Fitting a nanobody to a fungal glutathione peroxidase

An isoleucine lies between a valine and a tyrosine on one strand of our target, a glutathione peroxidase from Agaricomycetes. The binder is a nanobody of 124 residues with three variable loops, CDR1, CDR2 and CDR3. Every structure and binding outcome here is computed by a model, and none has been measured.

The target sequence: MSAKDLVEKAIGGHQIAIFSKSYCPYCKRAKQLLKDNYPDATSVIYELDEMGEGSDIQAYLLQKTGQRTVPNVFIGQEHIGGCDDTVKAHSTKAIAPLLK

The starting nanobody: QVQLVESGGGLVQAGDSLTLSCAASGRTSDIYYMGWFRQHPGKEREFVASIFWSDGSTYYADSVKGRFTISRDDVKNMVYLQMNSLKPEDTAVYYCAALLLLAVGKTSRARQYWGQGTQVTVSS

Here is the predicted structure of the unmutated complex.
Amino acid sequence: MSAKDLVEKAIGGHQIAIFSKSYCPYCKRAKQLLKDNYPDATSVIYELDEMGEGSDIQAYLLQKTGQRTVPNVFIGQEHIGGCDDTVKAHSTKAIAPLLK
Amino acid sequence: QVQLVESGGGLVQAGDSLTLSCAASGRTSDIYYMGWFRQHPGKEREFVASIFWSDGSTYYADSVKGRFTISRDDVKNMVYLQMNSLKPEDTAVYYCAALLLLAVGKTSRARQYWGQGTQVTVSS
């Protein structure tokens, strides 16, 4: 499965898709925020440091979104961004409408 | 946790065929896809072929399209790589891989597992 196919299936198949690294504190914060506040949303988490395709996925995400960093968060198939973007989207009540 | 066991590697001549097999055991109900990677001497692992578990969709690296075929037995949790028209450049250690989606409530976490590898050597 190509990096493109993995990314697009993750984004298209779940209300929340998080591309993450297991050791990253910003990734942990974004995951915890979304779990605590949107527990009924279907989600998938890809820990790129634990996957053989991790570097290829990150390169594809850069090409797709302009963002090379983790966490890289998608909600309702929309690119939200990193940890700060996710916190802002939550605090401005922008996330709940994307989960319909 | 999942264990993956490869078999079928060996020494062959250019133009020959080989079939690799991979048996998955353990928590196999969460398999999202299985596939094959290979590692040439001194290089990083590269993707070869994969099969998506839910619908059987197959994917191939450009270098093997038309020569290699991936297939599965989803009852036995087996994956097969039929390698035809082998070339010396196909010489590598071939690794079986499985990606699992491990669900806790509504959240799935992707986890990749690897076999120990099987050597394929293609002499000219």

Residues are numbered sequentially along each chain, without an antibody numbering scheme. Each round makes one or two swaps in the incumbent, the best design so far, and is compared with it. The starting design cannot be placed reliably on the target, so its residues have no known contacts.

What does S29D do in CDR1? The old serine has no known partner. The variant is predicted to bind more weakly and is set aside. It too lacks a reliable placement, so contacts cannot explain the result.

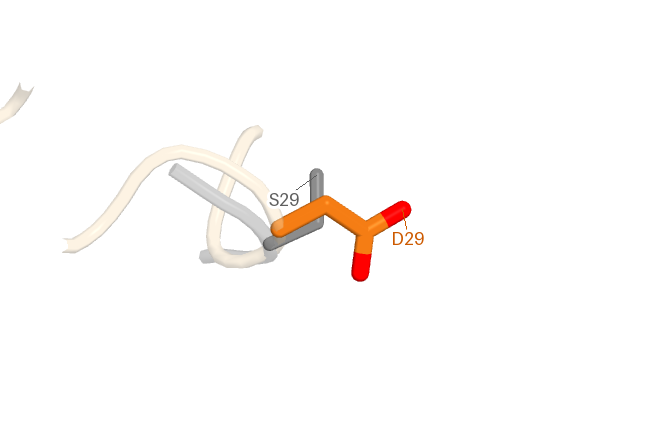
S29D, with no target residue near enough to draw; close-ups show old side chains in gray, new ones in orange and target residues in blue. The close-ups each come from a single predicted structure, whose polar contacts are dashed; some don't hold up in repeat predictions, and the text doesn't count them.

How do Y33S in CDR1 and L99F in CDR3 fare together? Neither old residue has established contacts. Predicted binding weakens. One aromatic ring is removed and another added, but the complex stays uncertain.

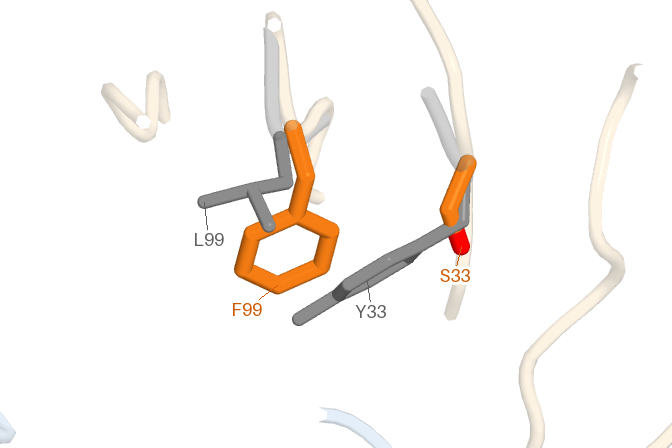
Y33S and L99F, with the old binder laid onto the new pose and no target residue near enough to draw.

What comes of S108V and R109G in CDR3? What the serine and arginine touch is unknown. The pair is predicted to bind more weakly. Glycine may loosen the loop, though no dependable structure supports that idea.

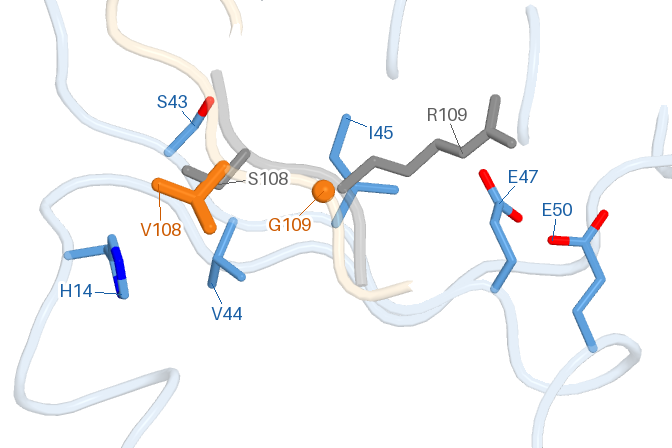
S108V and R109G, with target H14, S43, V44, I45, E47 and E50.

How does CDR2 take S50I? No partner can be assigned to the serine. Weaker binding is predicted. The swap trades a small hydroxyl group for a branched hydrocarbon, whose surroundings remain unclear.

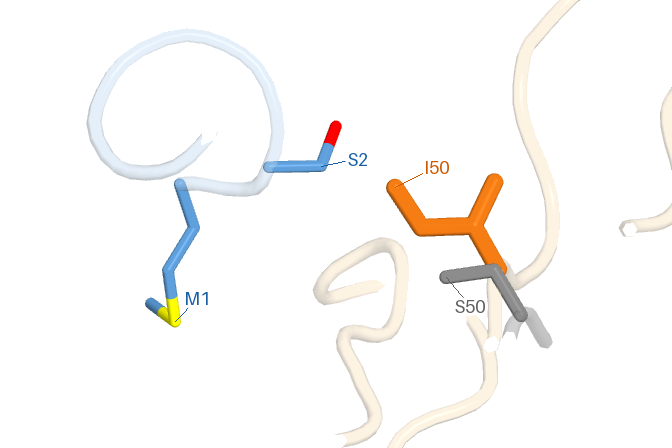
S50I, with target M1 and S2.

What about Y33W in CDR1 with F52L in CDR2? Both old rings lack known contacts. This variant is expected to bind more weakly and is still not clearly docked, so neither swap can be singled out.

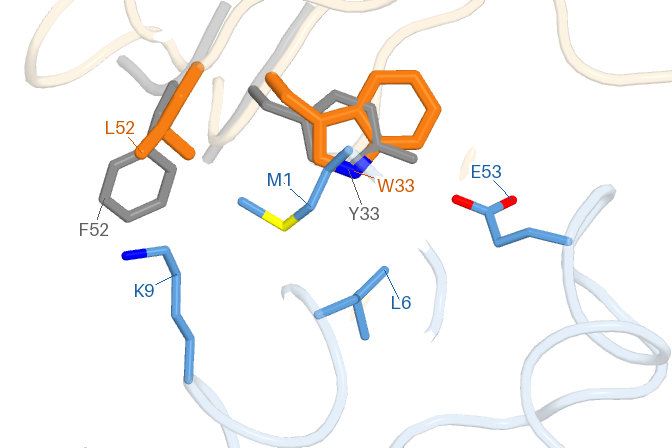
Y33W and F52L, with target M1, L6, K9 and E53.

What happens with Y32H in CDR1 and F52I in CDR2? Again the old aromatics have no assigned partners. The model predicts weaker binding. Both replacements of F52 have come with a second swap, so its own role is unresolved.

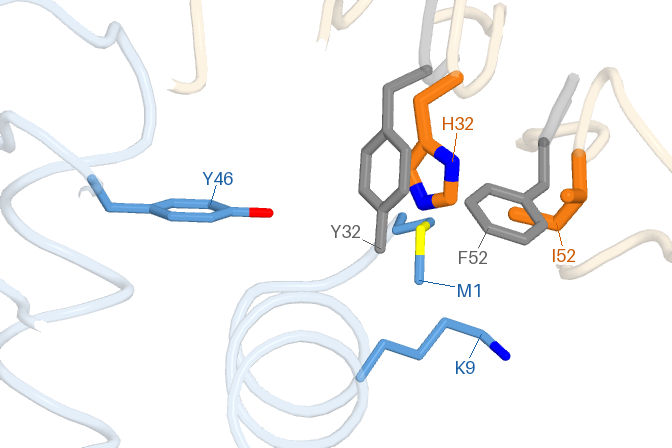
Y32H and F52I, with target M1, K9 and Y46.

Where do T107Q and A110L in CDR3 lead? The threonine and alanine have no established neighbors on the target. Binding is predicted to be weaker. Both side chains grow, but there is no trustworthy interface in which to judge their fit.

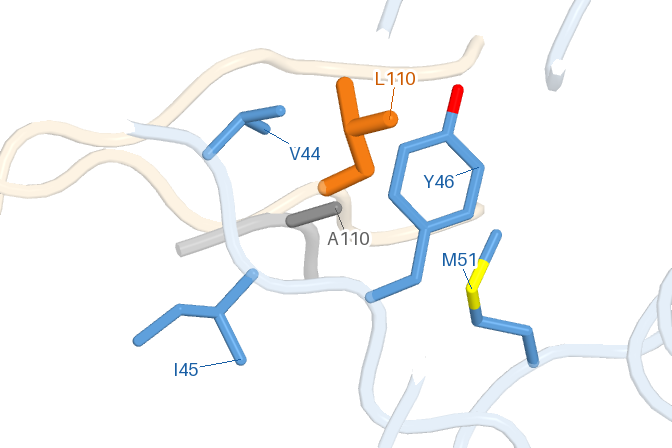
A110L, with target V44, I45, Y46 and M51.

What is the effect of Y33E in CDR1 plus Q112L in CDR3? The contacts of the tyrosine and glutamine are undetermined. The design is predicted to bind more weakly. Neither the new acid nor the leucine finds a definite partner.

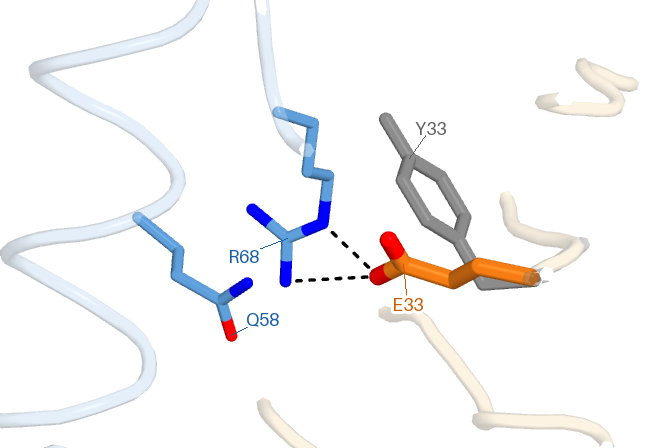
Y33E, with the old binder laid onto the new pose, and target Q58 and R68.

How does CDR3 respond to S108E and A110W? Both old residues are small, with no known contacts. Computed binding is weaker, and the added charge and bulk leave the placement unsettled.

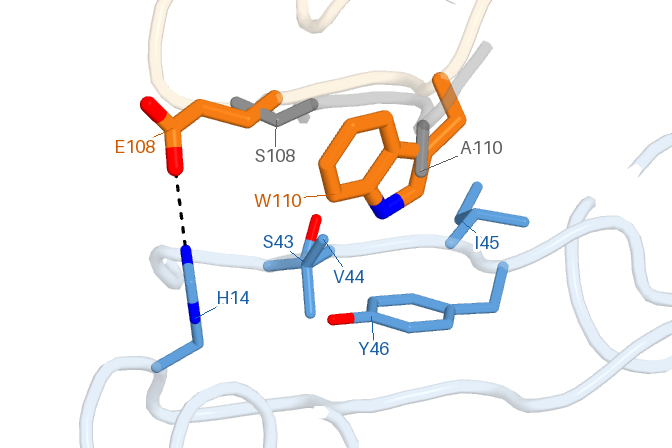
S108E and A110W, with target H14, S43, V44, I45 and Y46.

What follows from S50V and Y59I in CDR2? Neither the serine nor the tyrosine has an identified partner. The prediction is weaker binding. Both hydroxyl groups are gone, but an uncertain complex cannot show whether that is the cause.

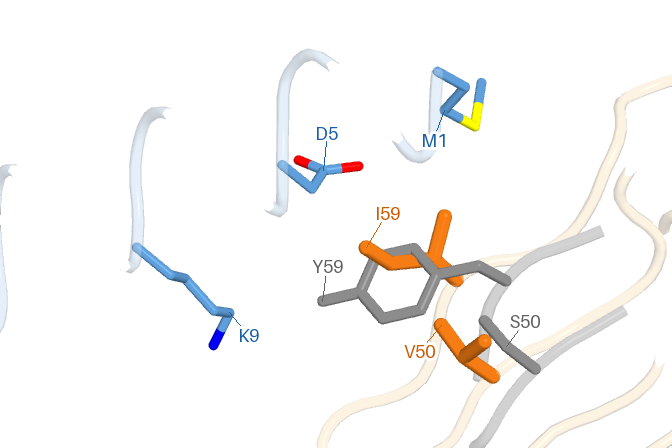
S50V and Y59I, with target M1, D5 and K9.

What do Y32R and Y33P do to CDR1? The adjacent tyrosines have no established contacts. The variant is predicted to bind more weakly. Proline restricts the backbone and arginine adds charge, and either might matter in this still unplaced design.

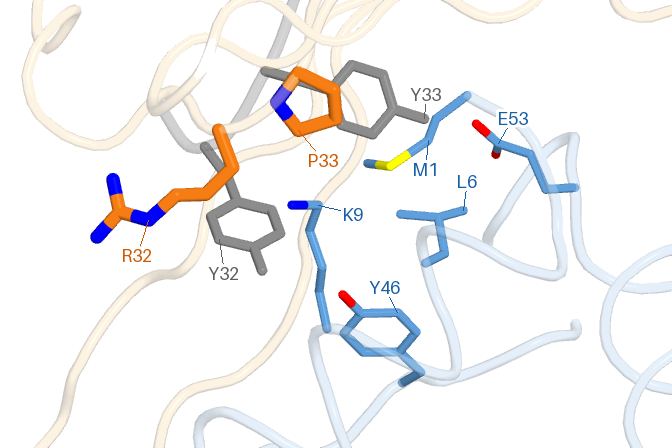
Y32R and Y33P, with target M1, L6, K9, Y46 and E53.

How does T107A fare alone in CDR3? The threonine's partners are unknown. The model expects weaker binding, so the starting design remains the incumbent. This single swap suggests that threonine suits the position better than alanine, though no contacts show why.

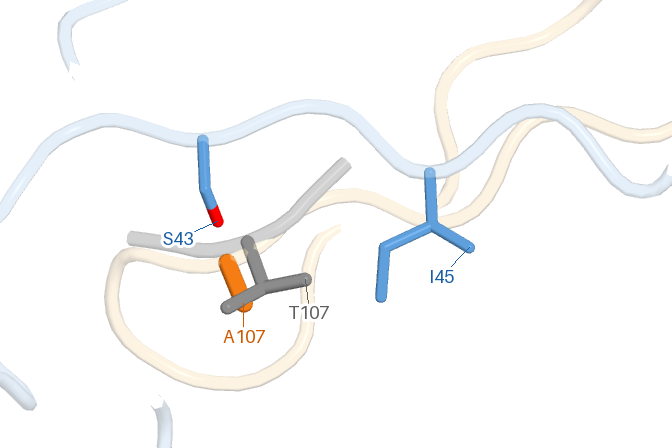
T107A, with target S43 and I45.

What comes of K106F and R109Y in CDR3? Neither the lysine nor the arginine has known contacts. The pair is predicted to bind far more tightly and becomes the incumbent. The nanobody now has a credible place on the target. Its F106 rests against target D40 and T42 and makes a backbone hydrogen bond with target S43, while its Y109 lies against target I45.

Two flexible, positively charged side chains have become rings that can cover surface, which probably helps CDR3 settle along the target's strand. The swaps arrive together, so neither can claim the gain alone.

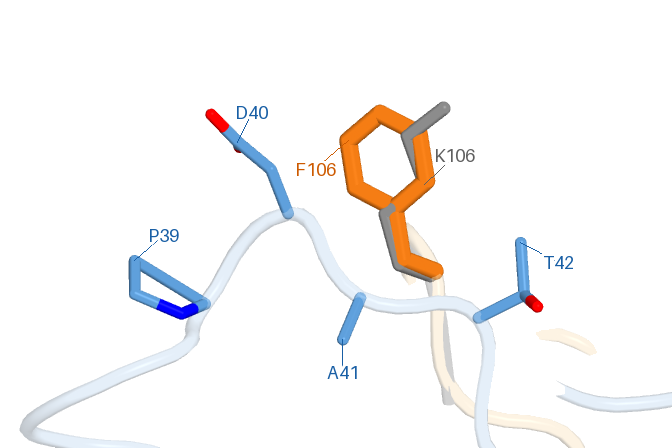
K106F, with target P39, D40, A41 and T42.

What happens with L101A and T107V in CDR3? In the incumbent, L101 only grazes target V44 and Y46, while T107 sits against target S43 and I45. The variant is predicted to bind far more weakly and is dropped. The reliable placement disappears.

Valine has nearly the shape of threonine but lacks its hydroxyl, as did the earlier alanine, so that group may matter. Equally, L101 may support the loop's shape despite touching the target so lightly. This round cannot separate the two possibilities.

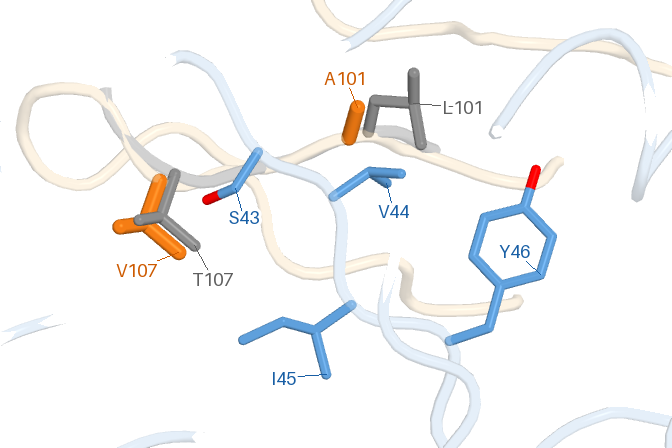
L101A and T107V, with target S43, V44, I45 and Y46.

What does Y33T do in CDR1? The tyrosine leans on target L6 and forms a hydrogen bond with target E53. The new design is predicted to bind much more tightly and takes over as incumbent. T33 merely brushes L6, but contacts shift around it. Binder Y32 now meets target L6, framework residue F47 meets target E53, and binder F52 meets target D5. Meanwhile binder L99 loses its contact with target Y46, and binder Q112 loses its hydrogen bond to target E53.

In this arrangement, removing the bulky ring probably lets neighboring aromatics settle onto the target. That is no general rule about small residues, since serine here was part of a losing pair, as were tryptophan, glutamate and proline. All of those were tried before the CDR3 swaps, in designs without a dependable placement.

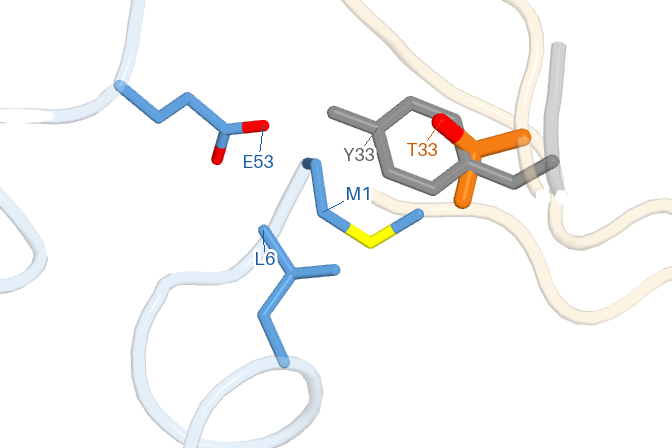
Y33T, with target M1, L6 and E53.

How do D55E in CDR2 and S108Y in CDR3 fare? D55 just reaches target K9. S108 touches target V44 and makes backbone hydrogen bonds with target S43 and I45. Tighter binding is predicted, and both swaps are kept. E55 forms a salt bridge with K9, although it also comes near the like charge of target D5. Y108 retains the serine's contacts and adds one with target H14.

Glutamate's extra carbon plausibly supplies the reach to the lysine, and the tyrosine ring covers more surface without disturbing the backbone pairing. Either or both may account for the gain. The earlier valine and glutamate at 108 came with other swaps in unplaced designs, so they say little about this fit.

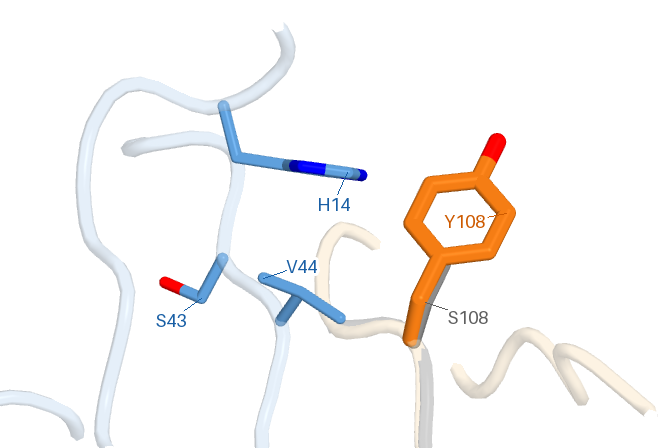
S108Y, with target H14, S43 and V44.

This design is the best overall, carrying Y33T, D55E, K106F, S108Y and R109Y. It is predicted to bind far more tightly than the start, and its interface is modelled with confidence.

Its sequence: QVQLVESGGGLVQAGDSLTLSCAASGRTSDIYTMGWFRQHPGKEREFVASIFWSEGSTYYADSVKGRFTISRDDVKNMVYLQMNSLKPEDTAVYYCAALLLLAVGFTYYARQYWGQGTQVTVSS

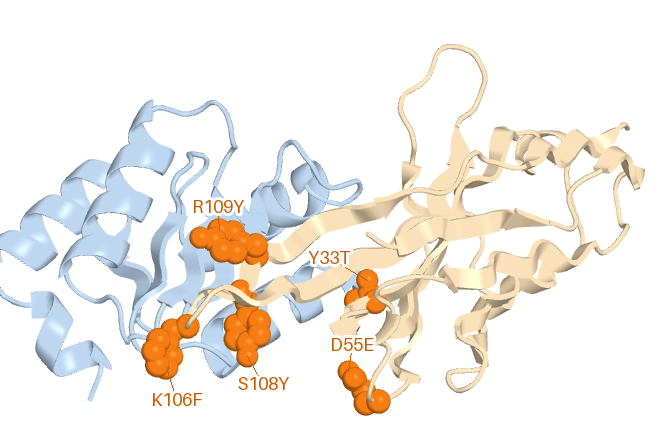
The whole final complex, with the target in pale blue, the binder in pale orange and side chains that differ from the start as orange spheres.

The predictions favor a CDR3 that runs along the target's S43 to Y46 strand, with the backbones of binder F106, Y108 and A110 hydrogen bonding to target S43 and I45. They favor aromatic side chains along this stretch, at 106 against target D40 and T42, at 108 against H14 and V44, and at 109 against I45. Threonine at 107 and a small alanine at 110, beside target Y46, complete it.

At the target's N-terminal helix, the favored design sets the rings of Y32, F52 and Y59 against target L6, K9 and D5, with a compact threonine at 33 and a glutamate at 55 to reach K9. The hydroxyls of binder S50 and Y59 suit hydrogen bonds to target S2 and D5. Framework aromatics F37, F47 and W114 cover target G52 and E53, while binder L99 meets target M51 and binder Q112 bonds to the backbone of target G52.

The predictions argue against tyrosine at 33 in this arrangement, against keeping both positive charges at 106 and 109, and against shortening L101 while removing the hydroxyl of T107. A contact is not automatically worth keeping, since the model can prefer giving up a hydrogen bond when the surrounding surface appears to fit better without it.